Student: The target is an ArsR-type helix-turn-helix domain protein from Haloferacaceae, and the site spans helices and neighbouring strands.

Target sequence: MQTGLSRTPSDTSPPETLAPLVLDALADRTSRRMLTTLRESRDPMTAQELSAVCDVPLSTTYRKLERLTDARLVEETLQLRAAGTHTNQYRAKVESVTLQLDGDEAVELTALGGD

Starting nanobody: DVQLVESGGGLVQPGGSLRLSCAASGFTFSNYNMGWFRQAPGKEREFIGSITSEFVVYFYAVSEKGRFTISRDNSKNTLYLQMNSLRPEDTAVYYCAAGNSDDFFQFDYWGQGTLVTVSS

Tutor: Every structure and outcome here is a computed prediction, not a measurement.

Student: Binder Phe104, in CDR3, rests against target Leu23, Leu26, Ala27 and Arg32. Does Phe104→Tyr improve affinity?

Tutor: No, predicted affinity drops, and no reliable pose emerges. The added hydroxyl may be unwelcome in that largely nonpolar patch.

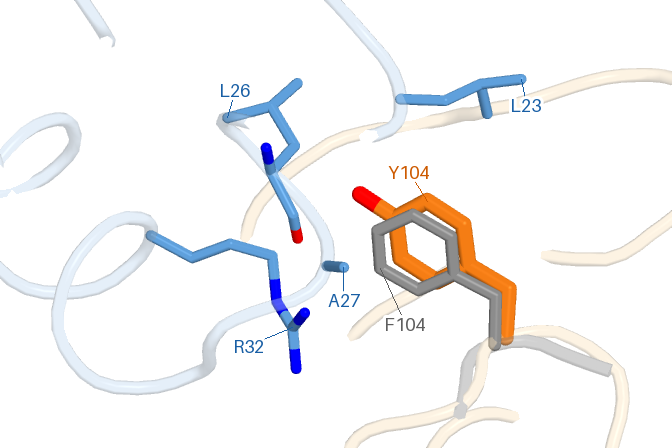
Phe104→Tyr overlaid on the incumbent's pose, with the old side chain gray, the new orange, and target Leu23, Leu26, Ala27 and Arg32 blue. Here and below, any dashes link polar atoms that lie close in one sampled model; only those that persist from model to model count as bonds in the text.

Student: Binder Glu54 touches target Arg29 and Arg32, Tyr58 pairs its backbone with target Val97 and Leu99, and Ser101 grazes target Arg29. Does Glu54→Gly + Tyr58→Ile + Ser101→Gly gain or lose affinity?

Tutor: Neither; modelled affinity is about unchanged, so the incumbent stays. The glycines make little contact, while Ile58 keeps the pairing, presumably because backbone hydrogen bonds need no ring.

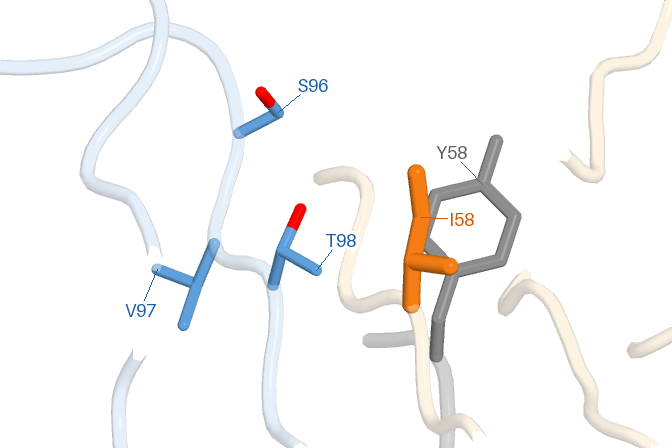
Tyr58→Ile beside target Ser96, Val97 and Thr98.

Student: In CDR2, Phe55 sits among target Arg32, Leu35, Arg39 and Val94 to Ser96, while Val56 brushes the target strand that Tyr58 pairs with. Would Phe55→Ile + Val56→Ser + Tyr58→Asn bind worse or better?

Tutor: Far worse, by prediction, with no dependable pose. Losing the ring between helix and strand may matter, though these mutations aren't separated.

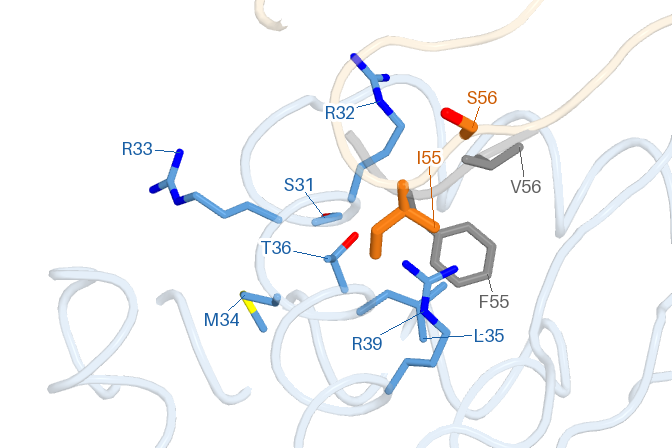
Phe55→Ile and Val56→Ser overlaid on the incumbent's pose, near target Arg32, Leu35, Thr36 and Arg39.

Student: Binder Val57 touches target Val97. Does Val57→Ile outperform the incumbent?

Tutor: Yes, it is predicted to bind better and becomes the incumbent. Ile57 also reaches target Leu26, so its extra carbon probably fills a hydrophobic gap. Binder Asp102 gains a salt bridge to target Arg29, and Ser101 a hydrogen bond to target Arg32.

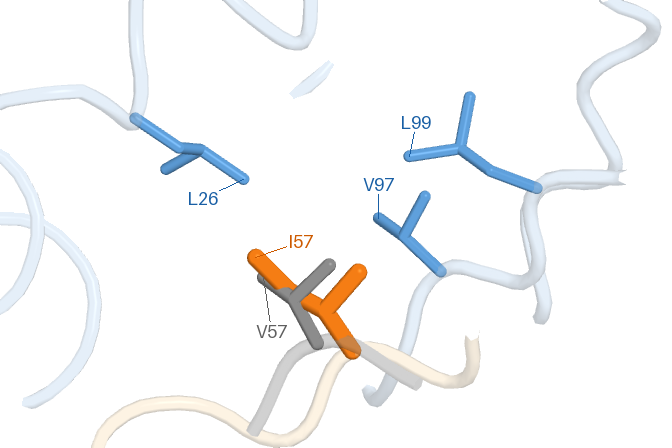
Val57→Ile with target Leu26, Val97 and Leu99.

Student: Binder Glu54 now only skims the target helix, while Val56 and Tyr58 hydrogen-bond to the strand. Does Glu54→Gly + Val56→Pro + Tyr58→Leu improve affinity?

Tutor: Yes, computed affinity improves, and all three carry forward. The backbone pairing survives, and Pro56 meets target Arg39. Proline might also steady the loop, but no single mutation can take the credit.

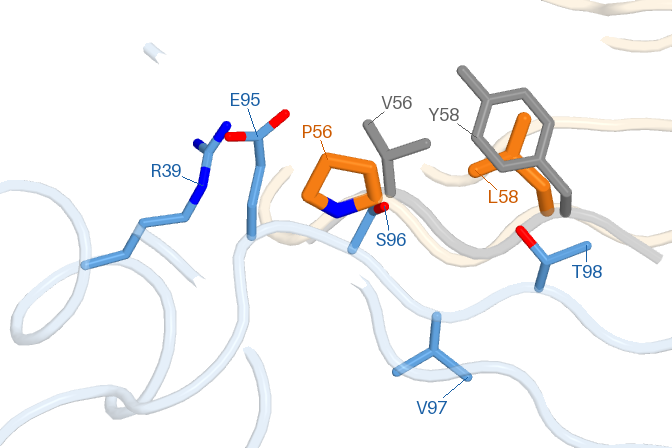
Tyr58→Leu and Val56→Pro near target Arg39 and Glu95 to Thr98.

Student: Binder Gln106 has no lasting target contact. Does Gln106→Val gain or lose affinity?

Tutor: Neither; expected affinity holds, and Gln106 stays. Valine doesn't engage the target either, which likely explains it.

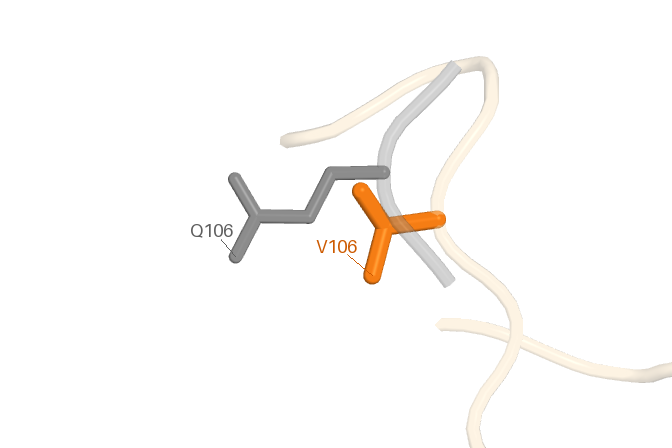
Gln106→Val, with no target residue close enough to draw.

Student: Binder Leu58 pairs with the strand and leans on target Thr98. Would Leu58→Tyr make binding worse or better?

Tutor: Neither, as modelled, so Leu58 remains. Tyrosine keeps the pairing and adds contact with target Ser96, suggesting that the backbone matters more here than side-chain size.

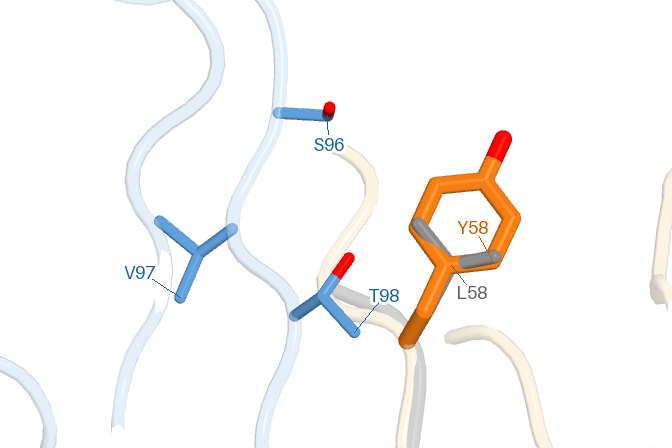
Leu58→Tyr against target Ser96, Val97 and Thr98.

Student: Binder Phe55 lies between helix and strand, Leu58 on target Thr98, and Phe59 on target Leu99 and Leu101. Does Phe55→Ile + Leu58→Phe + Phe59→Ala outperform the incumbent?

Tutor: No, its predicted binding is far weaker. Phe58 stays paired, but Ile55 loses target Leu26 and Val94 to Val97, while binder positions 47, 59 and 105 all lose target Leu101. Thinner hydrophobic packing is the likely cause.

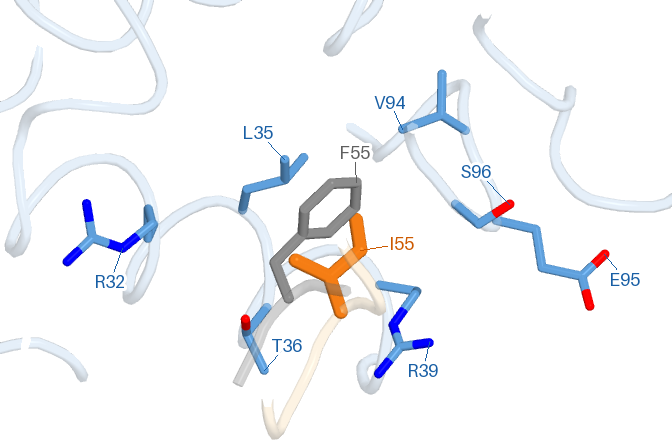
Phe55→Ile among target Leu35, Thr36, Arg39 and Val94.

Student: Binder Phe29 has no stable target contact, Leu58 touches target Thr98, and Phe104 now touches target Arg32. Does Phe29→Val + Leu58→Ile + Phe104→Leu improve affinity?

Tutor: No, modelled affinity drops. Ile58 stays paired, Leu104 only grazes target Arg32, and binder Asp102 loses a salt bridge to that arginine. Val29 makes no contact but might unsettle CDR1; the contacts don't identify a culprit.

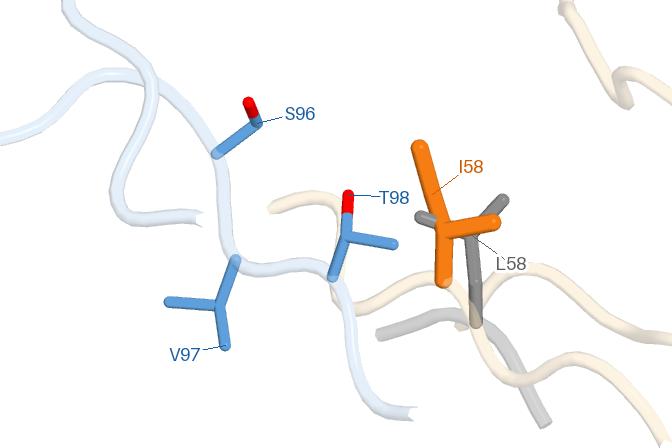
Leu58→Ile beside target Ser96, Val97 and Thr98.

Student: Binder Phe55 and Pro56 both touch target Arg39, and Leu58 follows the strand. Does Phe55→Ile + Pro56→Met + Leu58→Val gain or lose affinity?

Tutor: It loses heavily in the prediction, and its placement is uncertain. Phe55→Ile is again a suspect, though still not isolated.

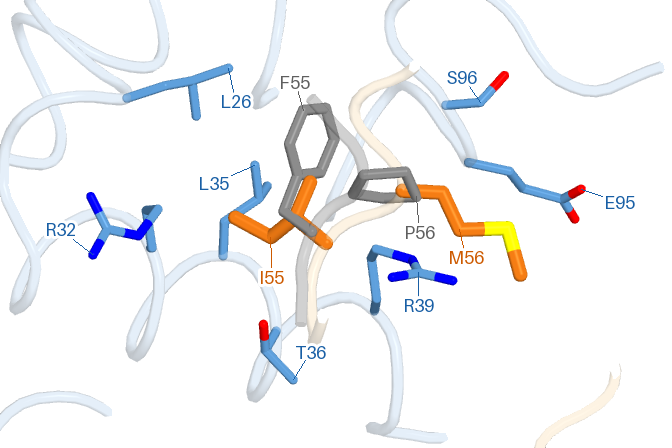
Phe55→Ile and Pro56→Met near target Leu26, Leu35, Arg39 and Ser96.

Student: Binder Phe55 bridges helix and strand, Phe104 meets target Arg32, and Phe105 meets target Leu101. Would Phe55→Val + Phe104→Met + Phe105→Val bind worse or better?

Tutor: Far worse, as computed. Met104 keeps its contact, but Val55 no longer reaches the strand and Val105 lets go of the target. Valine is probably too short to replace these rings.

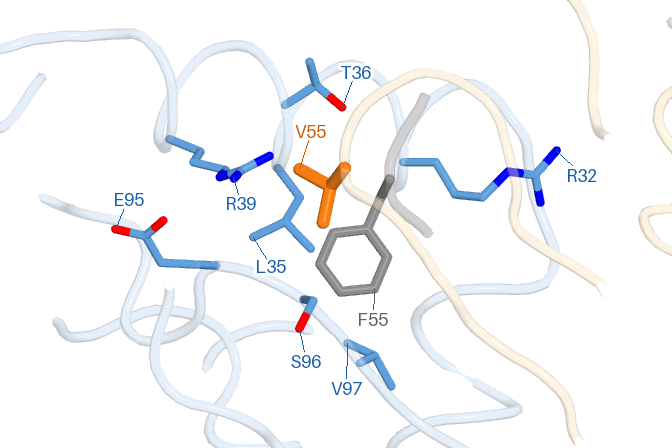
Phe55→Val with target Leu35, Thr36, Arg39 and Val97.

Student: Binder Ile57 touches target Leu26, Leu58 touches target Thr98, and Asp102 forms salt bridges with target Arg29 and Arg32. Does Ile57→Met + Leu58→Thr + Asp102→Lys outperform the incumbent?

Tutor: No, it is expected to bind far more weakly. Met57 adds target Val97 and Leu99, but Thr58 keeps only its backbone bonds and Lys102 loses the salt bridges. Placing a positive charge near arginines plausibly contributes.

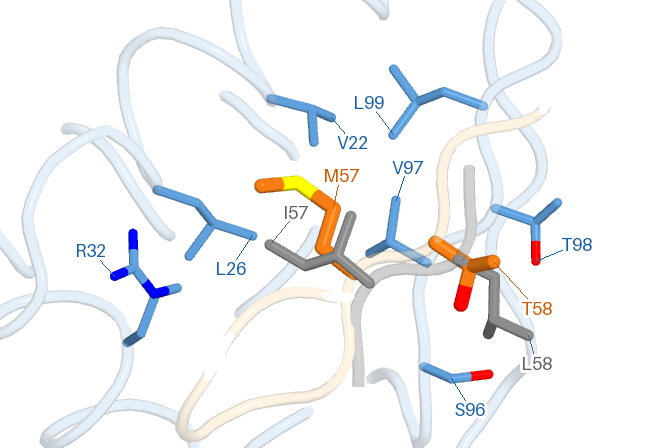
Leu58→Thr and Ile57→Met near target Leu26, Val97, Thr98 and Leu99.

Student: Binder Pro56 contacts target Arg39, Ile57 contacts target Leu26, and Asn100 has no regular target partner. Does Pro56→Ile + Ile57→Trp + Asn100→Glu improve affinity?

Tutor: No, predicted affinity drops sharply, leaving no trustworthy pose. Tryptophan may overfill the space at 57, although the other mutations could share the blame.

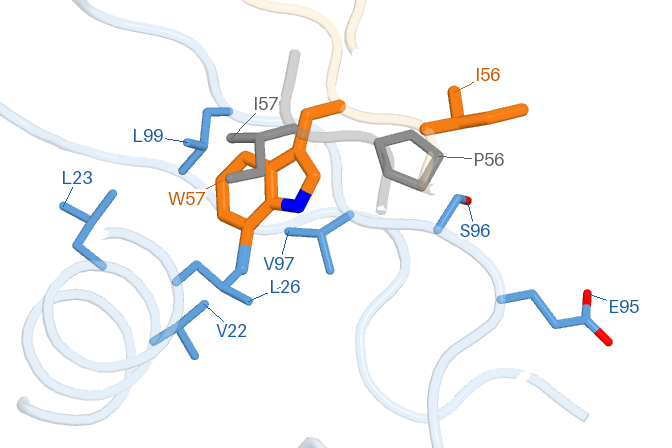
Ile57→Trp and Pro56→Ile near target Leu23, Leu26, Val97 and Leu99.

Student: With binder Ile57 still against target Leu26, does Ile57→Glu alone gain or lose affinity?

Tutor: It loses a great deal of modelled affinity and cannot be placed with confidence. Burying a carboxylate among nonpolar side chains probably costs too much.

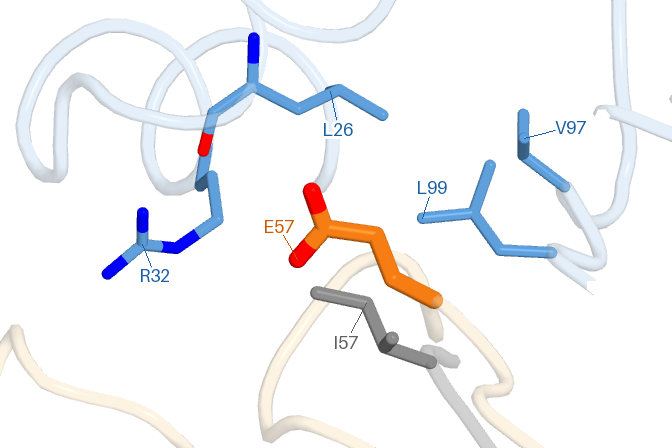
Ile57→Glu with target Leu26, Arg32, Val97 and Leu99.

Student: Binder Pro56, Leu58 and Phe104 touch target Arg39, Thr98 and Arg32, respectively. Would Pro56→Val + Leu58→Tyr + Phe104→Leu bind worse or better?

Tutor: Better, by prediction, making it the incumbent. Val56 rests on target Ser96, while Tyr58 and Leu104 keep their predecessors' contacts. Binder Ile57, Phe59 and Val62 pick up target Val97, Leu23 and Val107, respectively, though binder Asp102 loses target Arg32. The hydrophobic face may settle more snugly, but the gain belongs to the combination.

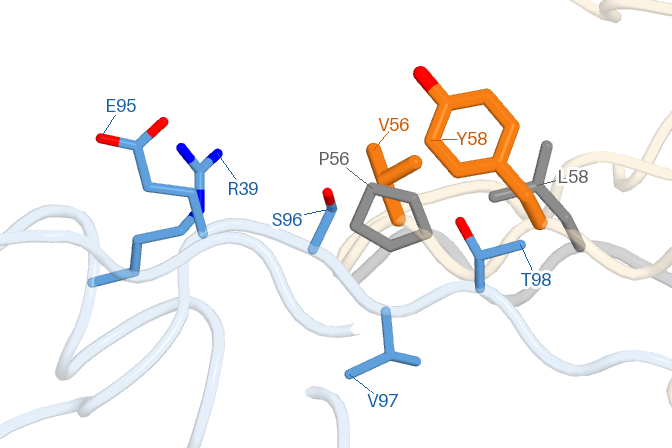
Leu58→Tyr and Pro56→Val beside target Arg39 and Glu95 to Thr98.

Student: Binder Phe55 nestles among target Leu26, Leu35, Arg39 and Val94 to Val97. Does Phe55→Asn outperform the incumbent?

Tutor: No, computed binding is far poorer, with no convincing pose. This lone mutation implicates position 55 directly: a small polar amide presumably cannot fill the ring's pocket.

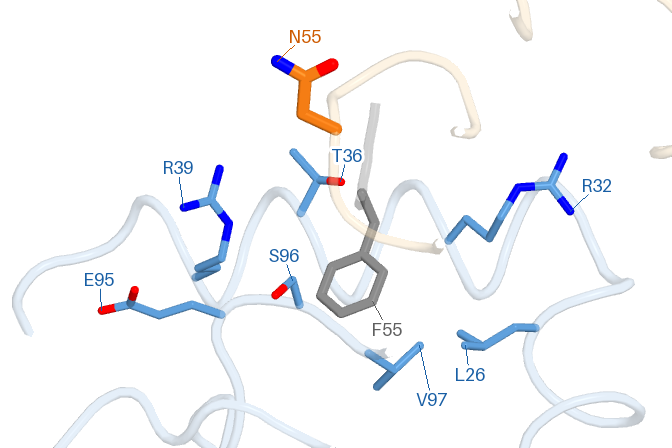
Phe55→Asn overlaid on the incumbent's pose, near target Leu26, Thr36, Arg39 and Val97.

Student: Binder Ile57 lies against target Leu26 and Val97. Does Ile57→Arg improve affinity?

Tutor: No, expected affinity falls steeply, and the pose is unresolved. Taken with glutamate, this suggests that the hydrophobic space rejects either charge.

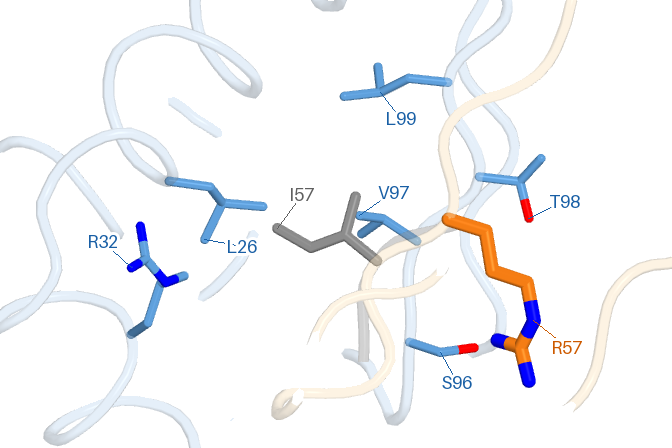
Ile57→Arg overlaid on the incumbent's pose, near target Leu26, Arg32, Val97 and Leu99.

Student: Which design comes out best overall?

Tutor: The one from the Pro56→Val + Leu58→Tyr + Phe104→Leu round. Its net difference from the start is Glu54→Gly + Val57→Ile + Phe104→Leu, and it is predicted to bind far better, with a confidently modelled interface.

Final sequence: DVQLVESGGGLVQPGGSLRLSCAASGFTFSNYNMGWFRQAPGKEREFIGSITSGFVIYFYAVSEKGRFTISRDNSKNTLYLQMNSLRPEDTAVYYCAAGNSDDLFQFDYWGQGTLVTVSS

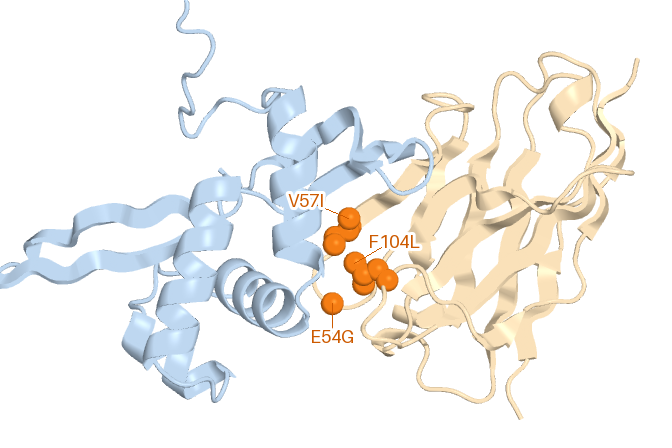
The final complex, with the target pale blue, the binder pale orange, and side chains that differ from the start as orange spheres.

Student: So what does this target want from a binder?

Tutor: The predictions favor a binder strand whose positions 56, 58, 60 and 62 pair by backbone with target Val97, Leu99 and Leu101. Side chains there have some freedom: valine or proline serves at 56, and tyrosine or leucine at 58.

They also favor hydrophobic packing: binder Phe55 between helix and strand, Ile57 against target Leu26 and Val97, and probably Phe59 and Phe105 over target Leu101. In CDR3, the best design pairs acidic Asp102 with target Arg29 and sets nonpolar Leu104 against target Arg32.

They argue against a small or polar residue at binder position 55, either charge at 57, and tyrosine at 104. Tryptophan at 57, lysine at 102 and smaller residues at 59 or 105 also look risky, though that evidence comes only from combined mutations.